# Side-chain edits in a minibinder against the fimbrial chaperone YadV

The target, YadV from Burkholderiaceae: MNFLTRHSLAALYLLGALLSASAHANVVISGTRVIYPAEQREVSVKLTNEGDRPALMQAWIDSGNANESPEESAAPFMLTPPLARVEPGKGQTLRLVYLKEPLPVDRESVFYLNVLDIPPSARPGDEHNQLQVAFRTRIKIFFRPSGLHGDPDSAAEQLTWKLIRESSGAYTLECQNTSPYHVSLTEVRLQHGGQTEEGGVGMVAPNATFRFALKGLATLPTGPLELHYTSMNDYGAGVPHQTQIMP

The starting binder, 91 residues long: MSKKQELLEAILEARKEKMKTEEFKKLDEEASKIGNSHTFLAIVNQEKIPSPKKKKDKNENGETEVYVKVGSAEITFDDKEYYIQIYKRIK

Predicted structure:
Amino acid sequence: MNFLTRHSLAALYLLGALLSASAHANVVISGTRVIYPAEQREVSVKLTNEGDRPALMQAWIDSGNANESPEESAAPFMLTPPLARVEPGKGQTLRLVYLKEPLPVDRESVFYLNVLDIPPSARPGDEHNQLQVAFRTRIKIFFRPSGLHGDPDSAAEQLTWKLIRESSGAYTLECQNTSPYHVSLTEVRLQHGGQTEEGGVGMVAPNATFRFALKGLATLPTGPLELHYTSMNDYGAGVPHQTQIMP
Amino acid sequence: MSKKQELLEAILEARKEKMKTEEFKKLDEEASKIGNSHTFLAIVNQEKIPSPKKKKDKNENGETEVYVKVGSAEITFDDKEYYIQIYKRIK
């Protein structure tokens, strides 16, 4: 009796927990970055509500400061619509228009598209509905002038690297990008003597350097070091690279 | 249950654990002195972004709501990192 009763109560409890699961909106951006060719009059970005509840979608552009409010944005783009209700299973197209304010013509500029997915207001008197969860998705916008030398894929392959010992005694990998394109790296790994050190993620701006911390490297390795890194191309696909550096 | 429902449950569990901390209890008590509601907002990012202590949002009726930060949490789900900022509505 008690054994069967305990199993029945557990099954009812589990079923009750499943029935209590919250329904939600889920606004998803099509793609992981936006390429804006400078000569284009506009670029479209598609959003889809893949959830089972309506969403209030808010979208805005920032210039690299994620704390910019939509009202404070000084980015030279107009984004339409900045606010929309998106029904479950439906889409919303954002129109991104460059306002022709001066930007460098000899290198890419980077901006960020923000989309905040606001669920409907909680029902009164429901403890489970007192918490609202809003997902903010932030993806890169690359404003790309025409006539830039090279291409984004070759820029990733032409990165140069050196191992730096900081004044603190910590080691970093310094990456140099001499191209006019941004190079986004989703993985940086240094291999030495059967050991692998993780450098993390980062983005190297045009004509700039970036340093990846090697928190696990305590002493200068001897001999050739093998570096593996993964760049992100215009389509959001990872592209593996391998090179060798000398300490 | 969908992967997104599983993610939502992981977020709710992380918030529940955060609400047990003394840091949260102190911040929640301080927020309640300004204005008290039963509404919390969790903003979820896939990158680590500095977050303001106080923010203003508009609701579906165009009214301004005011929130104060009462905590943050980080979770790993499906091999991805999520960064959660927890706010309490005070107006």

The binder's first strand pairs with a target strand, with Phe40, Ala42 and Val44 making backbone hydrogen bonds along the target's Gln130 to Arg136. Alongside, the binder's first helix covers the target's His24, Leu131, Val133 and Phe135.

All structures and binding changes here are computed by a model, not measured. Each mutant is built from and compared with the parent sequence, the best design up to that point.

1. Changing histidine 38 to proline is predicted to compromise binding. In the parent sequence, this loop residue rests against the target's Gln130. The mutant has no reliable docked arrangement to inspect, but proline restricts the backbone and may distort the approach to the pairing strand.

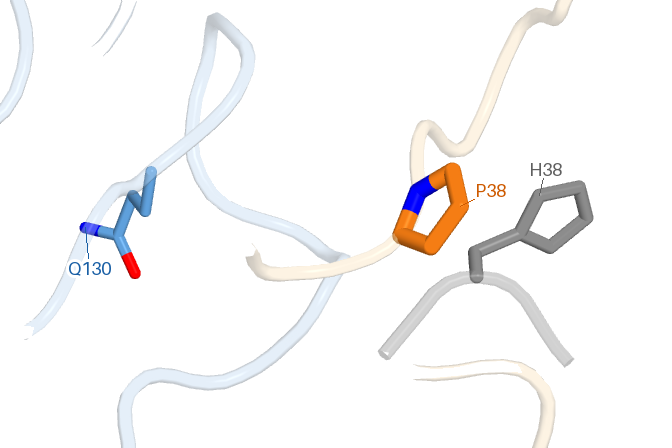
Binder histidine 38 (gray) to proline (orange), with target Gln130 (blue). Dashes in these pictures mark polar contacts in a single prediction; a bond that most other predictions lack is treated as absent in the text.

2. The valine 44 to alanine substitution reduces predicted affinity. Binder Val44 makes backbone hydrogen bonds with the target's Ala134 and Arg136 and leans on its Phe135. The model cannot place the mutant with confidence. Since alanine could form the same backbone bonds, the loss probably reflects its smaller side chain or weaker preference for strands.

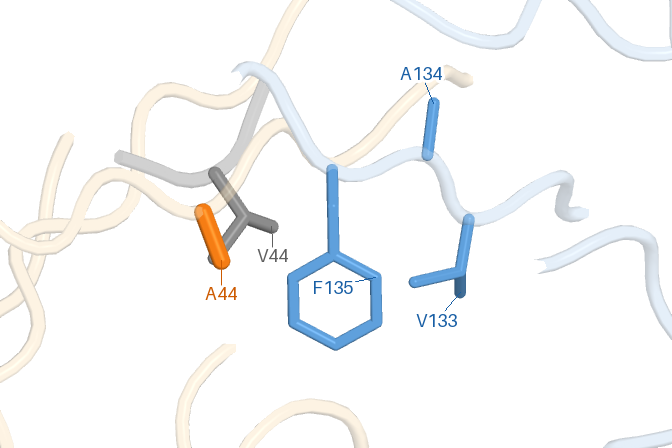
Binder valine 44 to alanine, with target Val133, Ala134 and Phe135.

3. The lysine 4 to histidine mutant is expected to bind more weakly than the parent sequence. Lys4, early in the binder's first helix, lies against the target's His24. No dependable complex emerges with histidine, so the contacts leave the cause open.

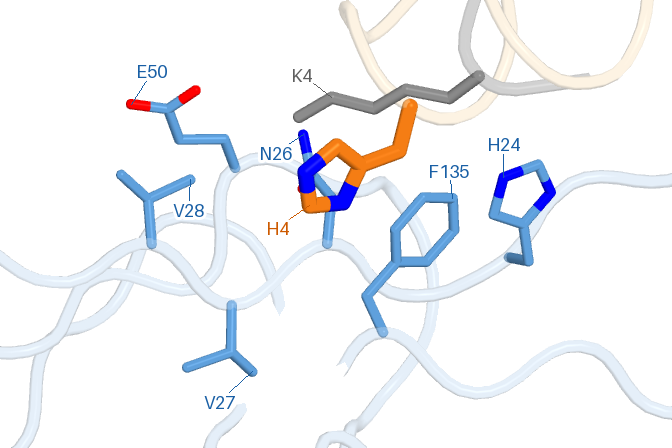
Binder lysine 4 to histidine, with target residues including His24, Asn26 and Phe135.

4. When glutamine 5 to glutamate and aspartate 57 to leucine are modeled together, the complex is greatly stabilized, and both edits enter the parent sequence. Binder Gln5 only grazes the target's His24, whereas Glu5 settles against its Ser22. On the binder's second strand, Asp57 has no steady partner, but Leu57 reaches the target's Leu116. Binder Ile11 and Lys58 also gain contact with target Val133 and Leu83, respectively. Replacing a charge with a hydrophobic group near Leu116 plausibly helps, though neither edit is tested alone.

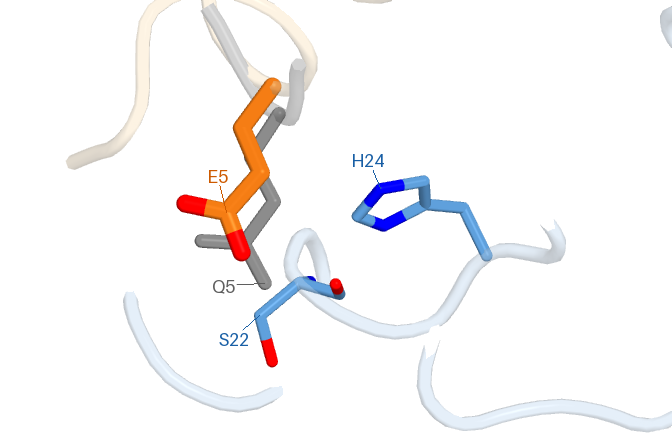
Binder glutamine 5 to glutamate, with target Ser22 and His24.

5. In the model, serine 37 to asparagine with asparagine 45 to leucine appears neutral, so the parent sequence stays. Unlike the serine, binder Asn37 hydrogen-bonds to the target's Glu127 and Asn129, while position 45 keeps touching target Arg136. The binder shifts, however, and its Ile11 leaves the target's Val133 and Phe135. The polar gains may be offset by this lost hydrophobic packing.

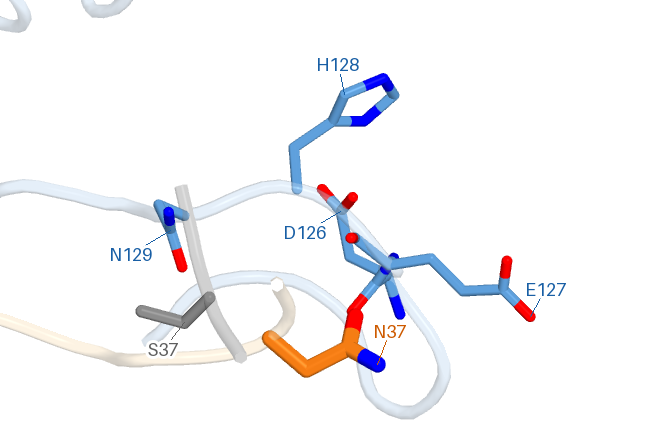
Binder serine 37 to asparagine, with target Asp126 through Asn129 and the old binder laid onto the new pose.

6. The isoleucine 43 to methionine substitution lowers computed affinity. Binder Ile43 skims the target's Leu116, Ala134 and Arg136. Methionine engages Leu116 more fully, but binder Ile11 loses target Val133. A branched, strand-favoring residue may support the pairing strand better than a flexible one.

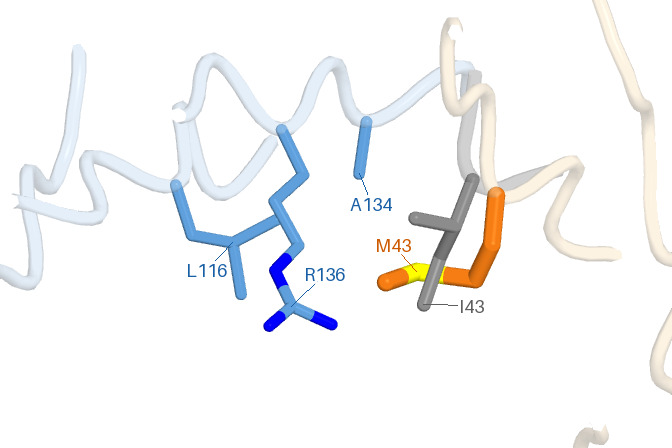
Binder isoleucine 43 to methionine, with target Leu116, Ala134 and Arg136.

7. The mutant combining proline 50 to threonine and glutamate 60 to glutamine is predicted to bind neither more nor less strongly. Binder Thr50 adds a backbone hydrogen bond to the target's Asn67, while position 60 exchanges its salt bridge with target Arg85 for a hydrogen bond. Binder Leu57 also slips off target Leu116. Gains and losses may cancel, and neither edit is kept.

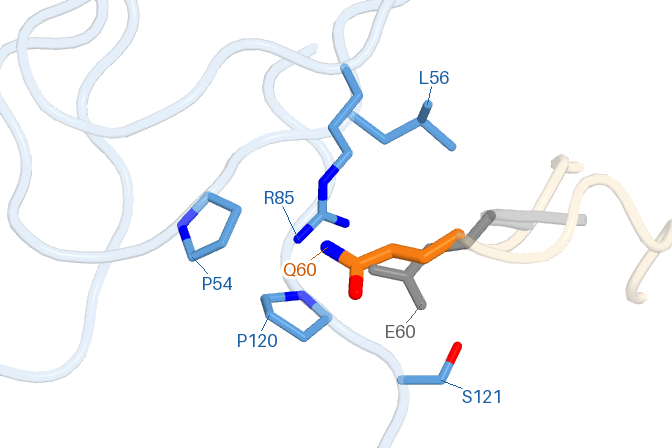
Binder glutamate 60 to glutamine, with target residues including Leu56, Arg85 and Pro120.

8. When glutamate 65 to tyrosine is modeled, the complex is about as stable as before. Glu65, on the binder's third strand, has no lasting target contact, and tyrosine reaches the target's Ser121. A ring against a small polar loop residue probably buries too little to matter.

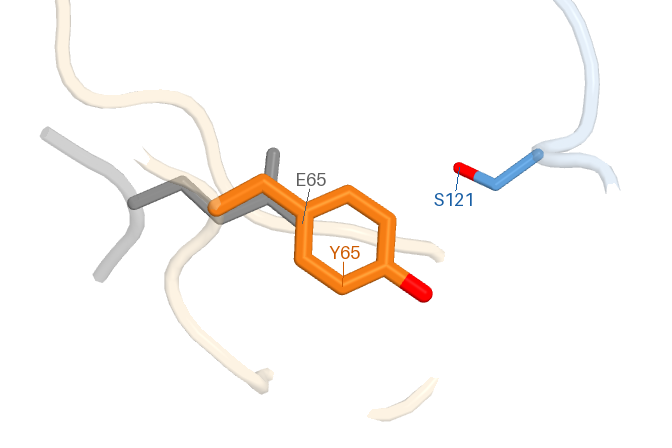
Binder glutamate 65 to tyrosine, with target Ser121.

9. Proline 50 to glutamine appears neutral in the prediction. Where proline just brushes the target's Asn67, glutamine forms a backbone hydrogen bond, but binder Leu57 loses target Leu116. The same exchange occurs in mutant 7, suggesting that this loop bond comes at a price elsewhere.

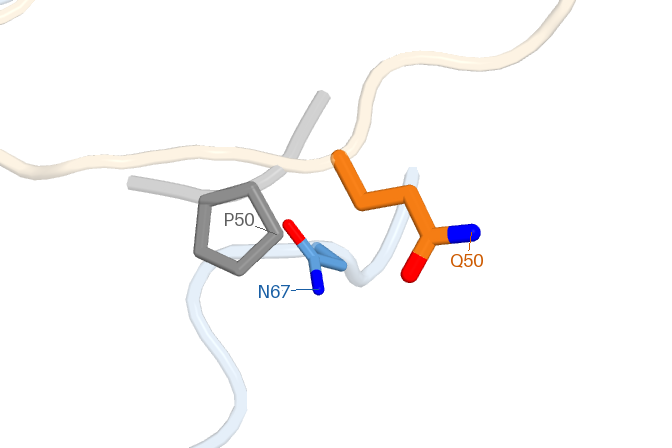
Binder proline 50 to glutamine, with target Asn67.

10. The threonine 39 to serine substitution is neutral with respect to predicted affinity. Thr39, on the binder's pairing strand, hydrogen-bonds to the target's Gln130, and serine holds no consistent contact. That bond therefore seems dispensable, perhaps because water readily replaces it.

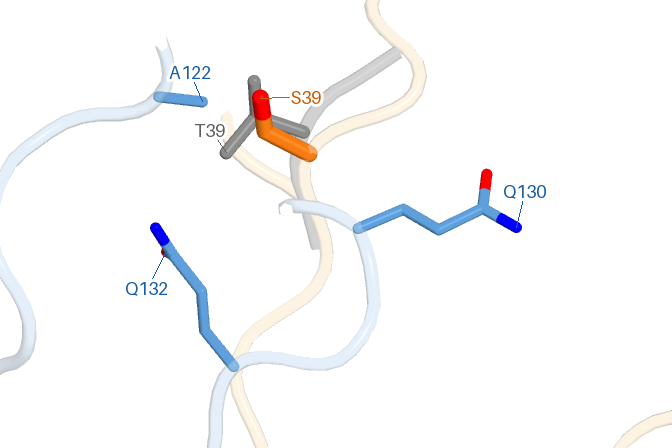
Binder threonine 39 to serine, with target Ala122, Gln130 and Gln132.

11. The mutant with leucine 8 to valine and glutamate 60 to alanine is expected to bind about as well as the parent sequence. Binder position 8 moves from the target's Val133 to its Phe135, staying on the same hydrophobic face. Ala60 gives up the salt bridge to target Arg85, which suggests that this pairing is not essential.

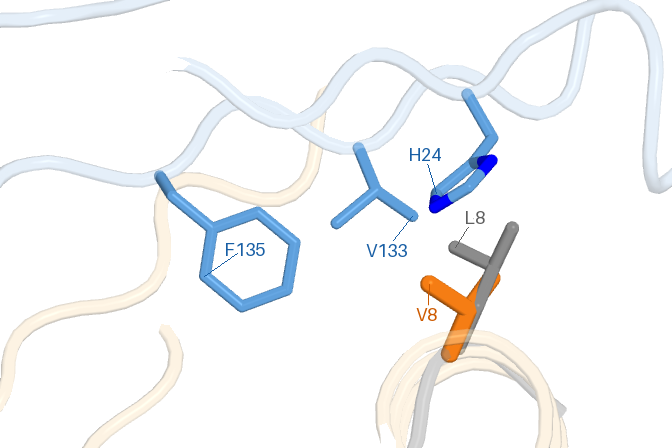
Binder leucine 8 to valine, with target His24, Val133 and Phe135.

12. When leucine 8 to alanine and serine 51 to valine are modeled, the complex is strongly destabilized. Binder Ala8 no longer reaches the target's Val133, while loop position 51 goes from no steady contact to a glancing one with target Asn67. Lost helix packing is the likelier cause, since valine at position 8 keeps a hydrophobic contact and is tolerated, but the two edits cannot be separated.

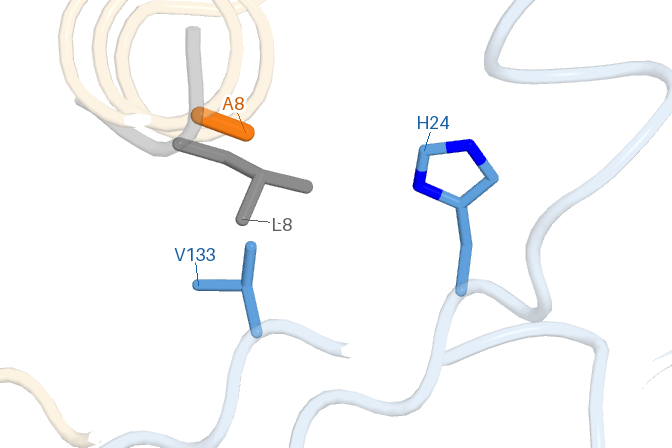
Binder leucine 8 to alanine, with target His24 and Val133.

13. Changing lysine 55 to methionine is predicted to boost binding, and the edit joins the parent sequence. Lys55, on the binder's second strand, holds a positive charge near the target's Arg136. Methionine only lightly touches that arginine and target Pro70, so relief of repulsion is the likely benefit. Nearby, binder Ile43 closes onto target Leu116 and Arg136, although binder Glu47 loses its salt bridge with target Arg138.

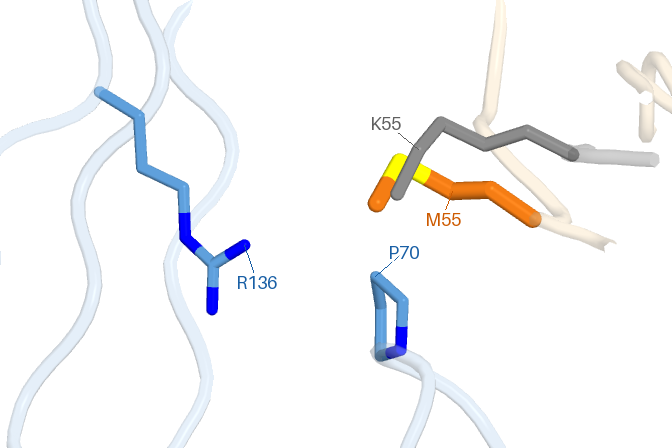
Binder lysine 55 to methionine, with target Pro70 and Arg136.

14. The double substitution of lysine 4 to histidine and asparagine 45 to arginine leaves computed affinity about level and is not kept. Binder position 4 trades the target's His24 for its Asn26 and Phe135. Arg45 presses on target Arg136 more than asparagine does, but brings like charges together. His4 alone fares worse in mutant 3, so its effect seems to depend on the surrounding sequence.

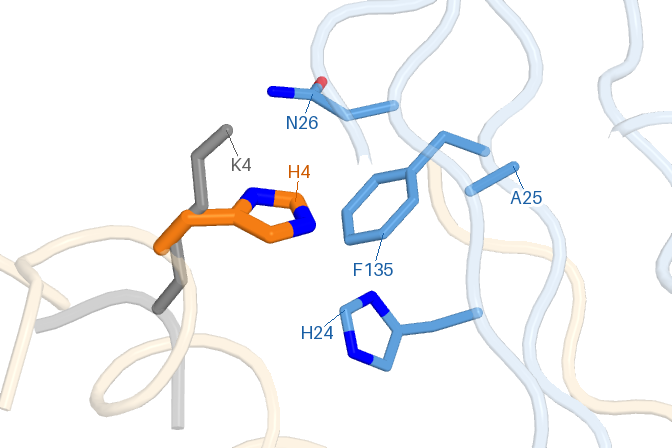
Binder lysine 4 to histidine, with target His24, Ala25, Asn26 and Phe135.

15. The arginine 15 to valine mutant is the stronger predicted binder and becomes the parent sequence. Both side chains reach from the first helix to the target's Leu131, but valine may suit that nonpolar partner better because it is compact and uncharged. Binder His38 also gains a hydrogen bond to target Asn129, and binder Asn45 regains its packing against target Arg136.

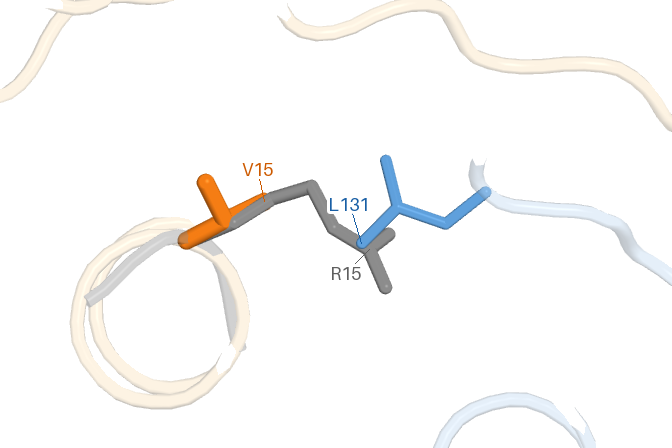
Binder arginine 15 to valine, with target Leu131 and the old binder laid onto the new pose.

16. When leucine 12 to valine is modeled, the stability of the complex is essentially unaffected. Binder Leu12 spans the target's Leu19, Leu131 and Val133, whereas valine retains only Leu131. Neighboring helix residues may cover the patch well enough, and the parent sequence keeps leucine.

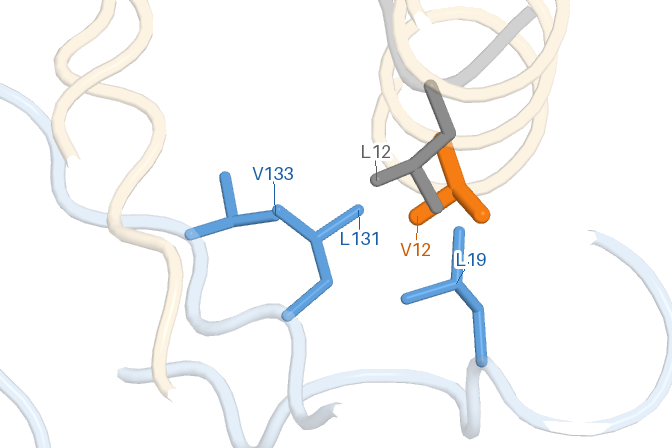
Binder leucine 12 to valine, with target Leu19, Leu131 and Val133.

The best design overall: MSKKEELLEAILEAVKEKMKTEEFKKLDEEASKIGNSHTFLAIVNQEKIPSPKKMKLKNENGETEVYVKVGSAEITFDDKEYYIQIYKRIK

It carries glutamine 5 to glutamate, arginine 15 to valine, lysine 55 to methionine and aspartate 57 to leucine. Its interface is modeled with confidence, and its predicted binding is far better than that of the starting binder.

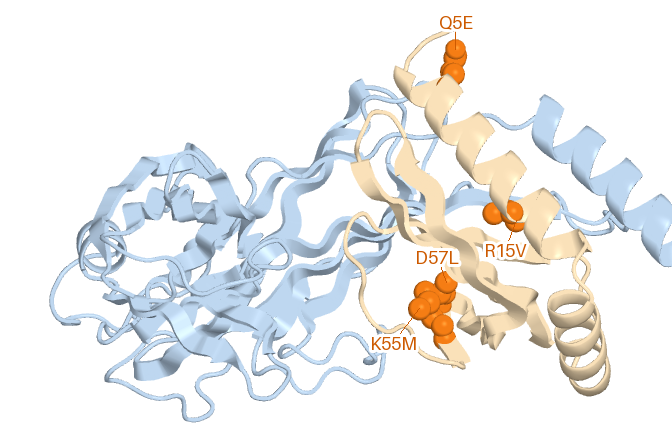
The final complex, with the target pale blue, the binder pale orange and side chains that differ from the start as orange spheres.

Against YadV, the predictions favor a binder strand whose positions 40, 42 and 44 pair with the target's Gln130 to Arg136. Branched Ile43 and Val44 are preferred there over methionine and alanine, and proline is best avoided at position 38. On the binder's helix, they favor hydrophobic side chains at 7, 8, 11, 12 and 15 over the target's Leu131, Val133 and Phe135. Valine seems sufficient at 8 and 12 and outperforms arginine at 15, while alanine at 8 is probably too small.

On the binder's second strand, the predictions favor an uncharged residue over lysine at 55, beside target Arg136. They also favor leucine at 57 against target Leu116, at least in company with binder Glu5. Added polar contacts around the rim bring no clear predicted gain, and do not appear worth any loss of hydrophobic packing.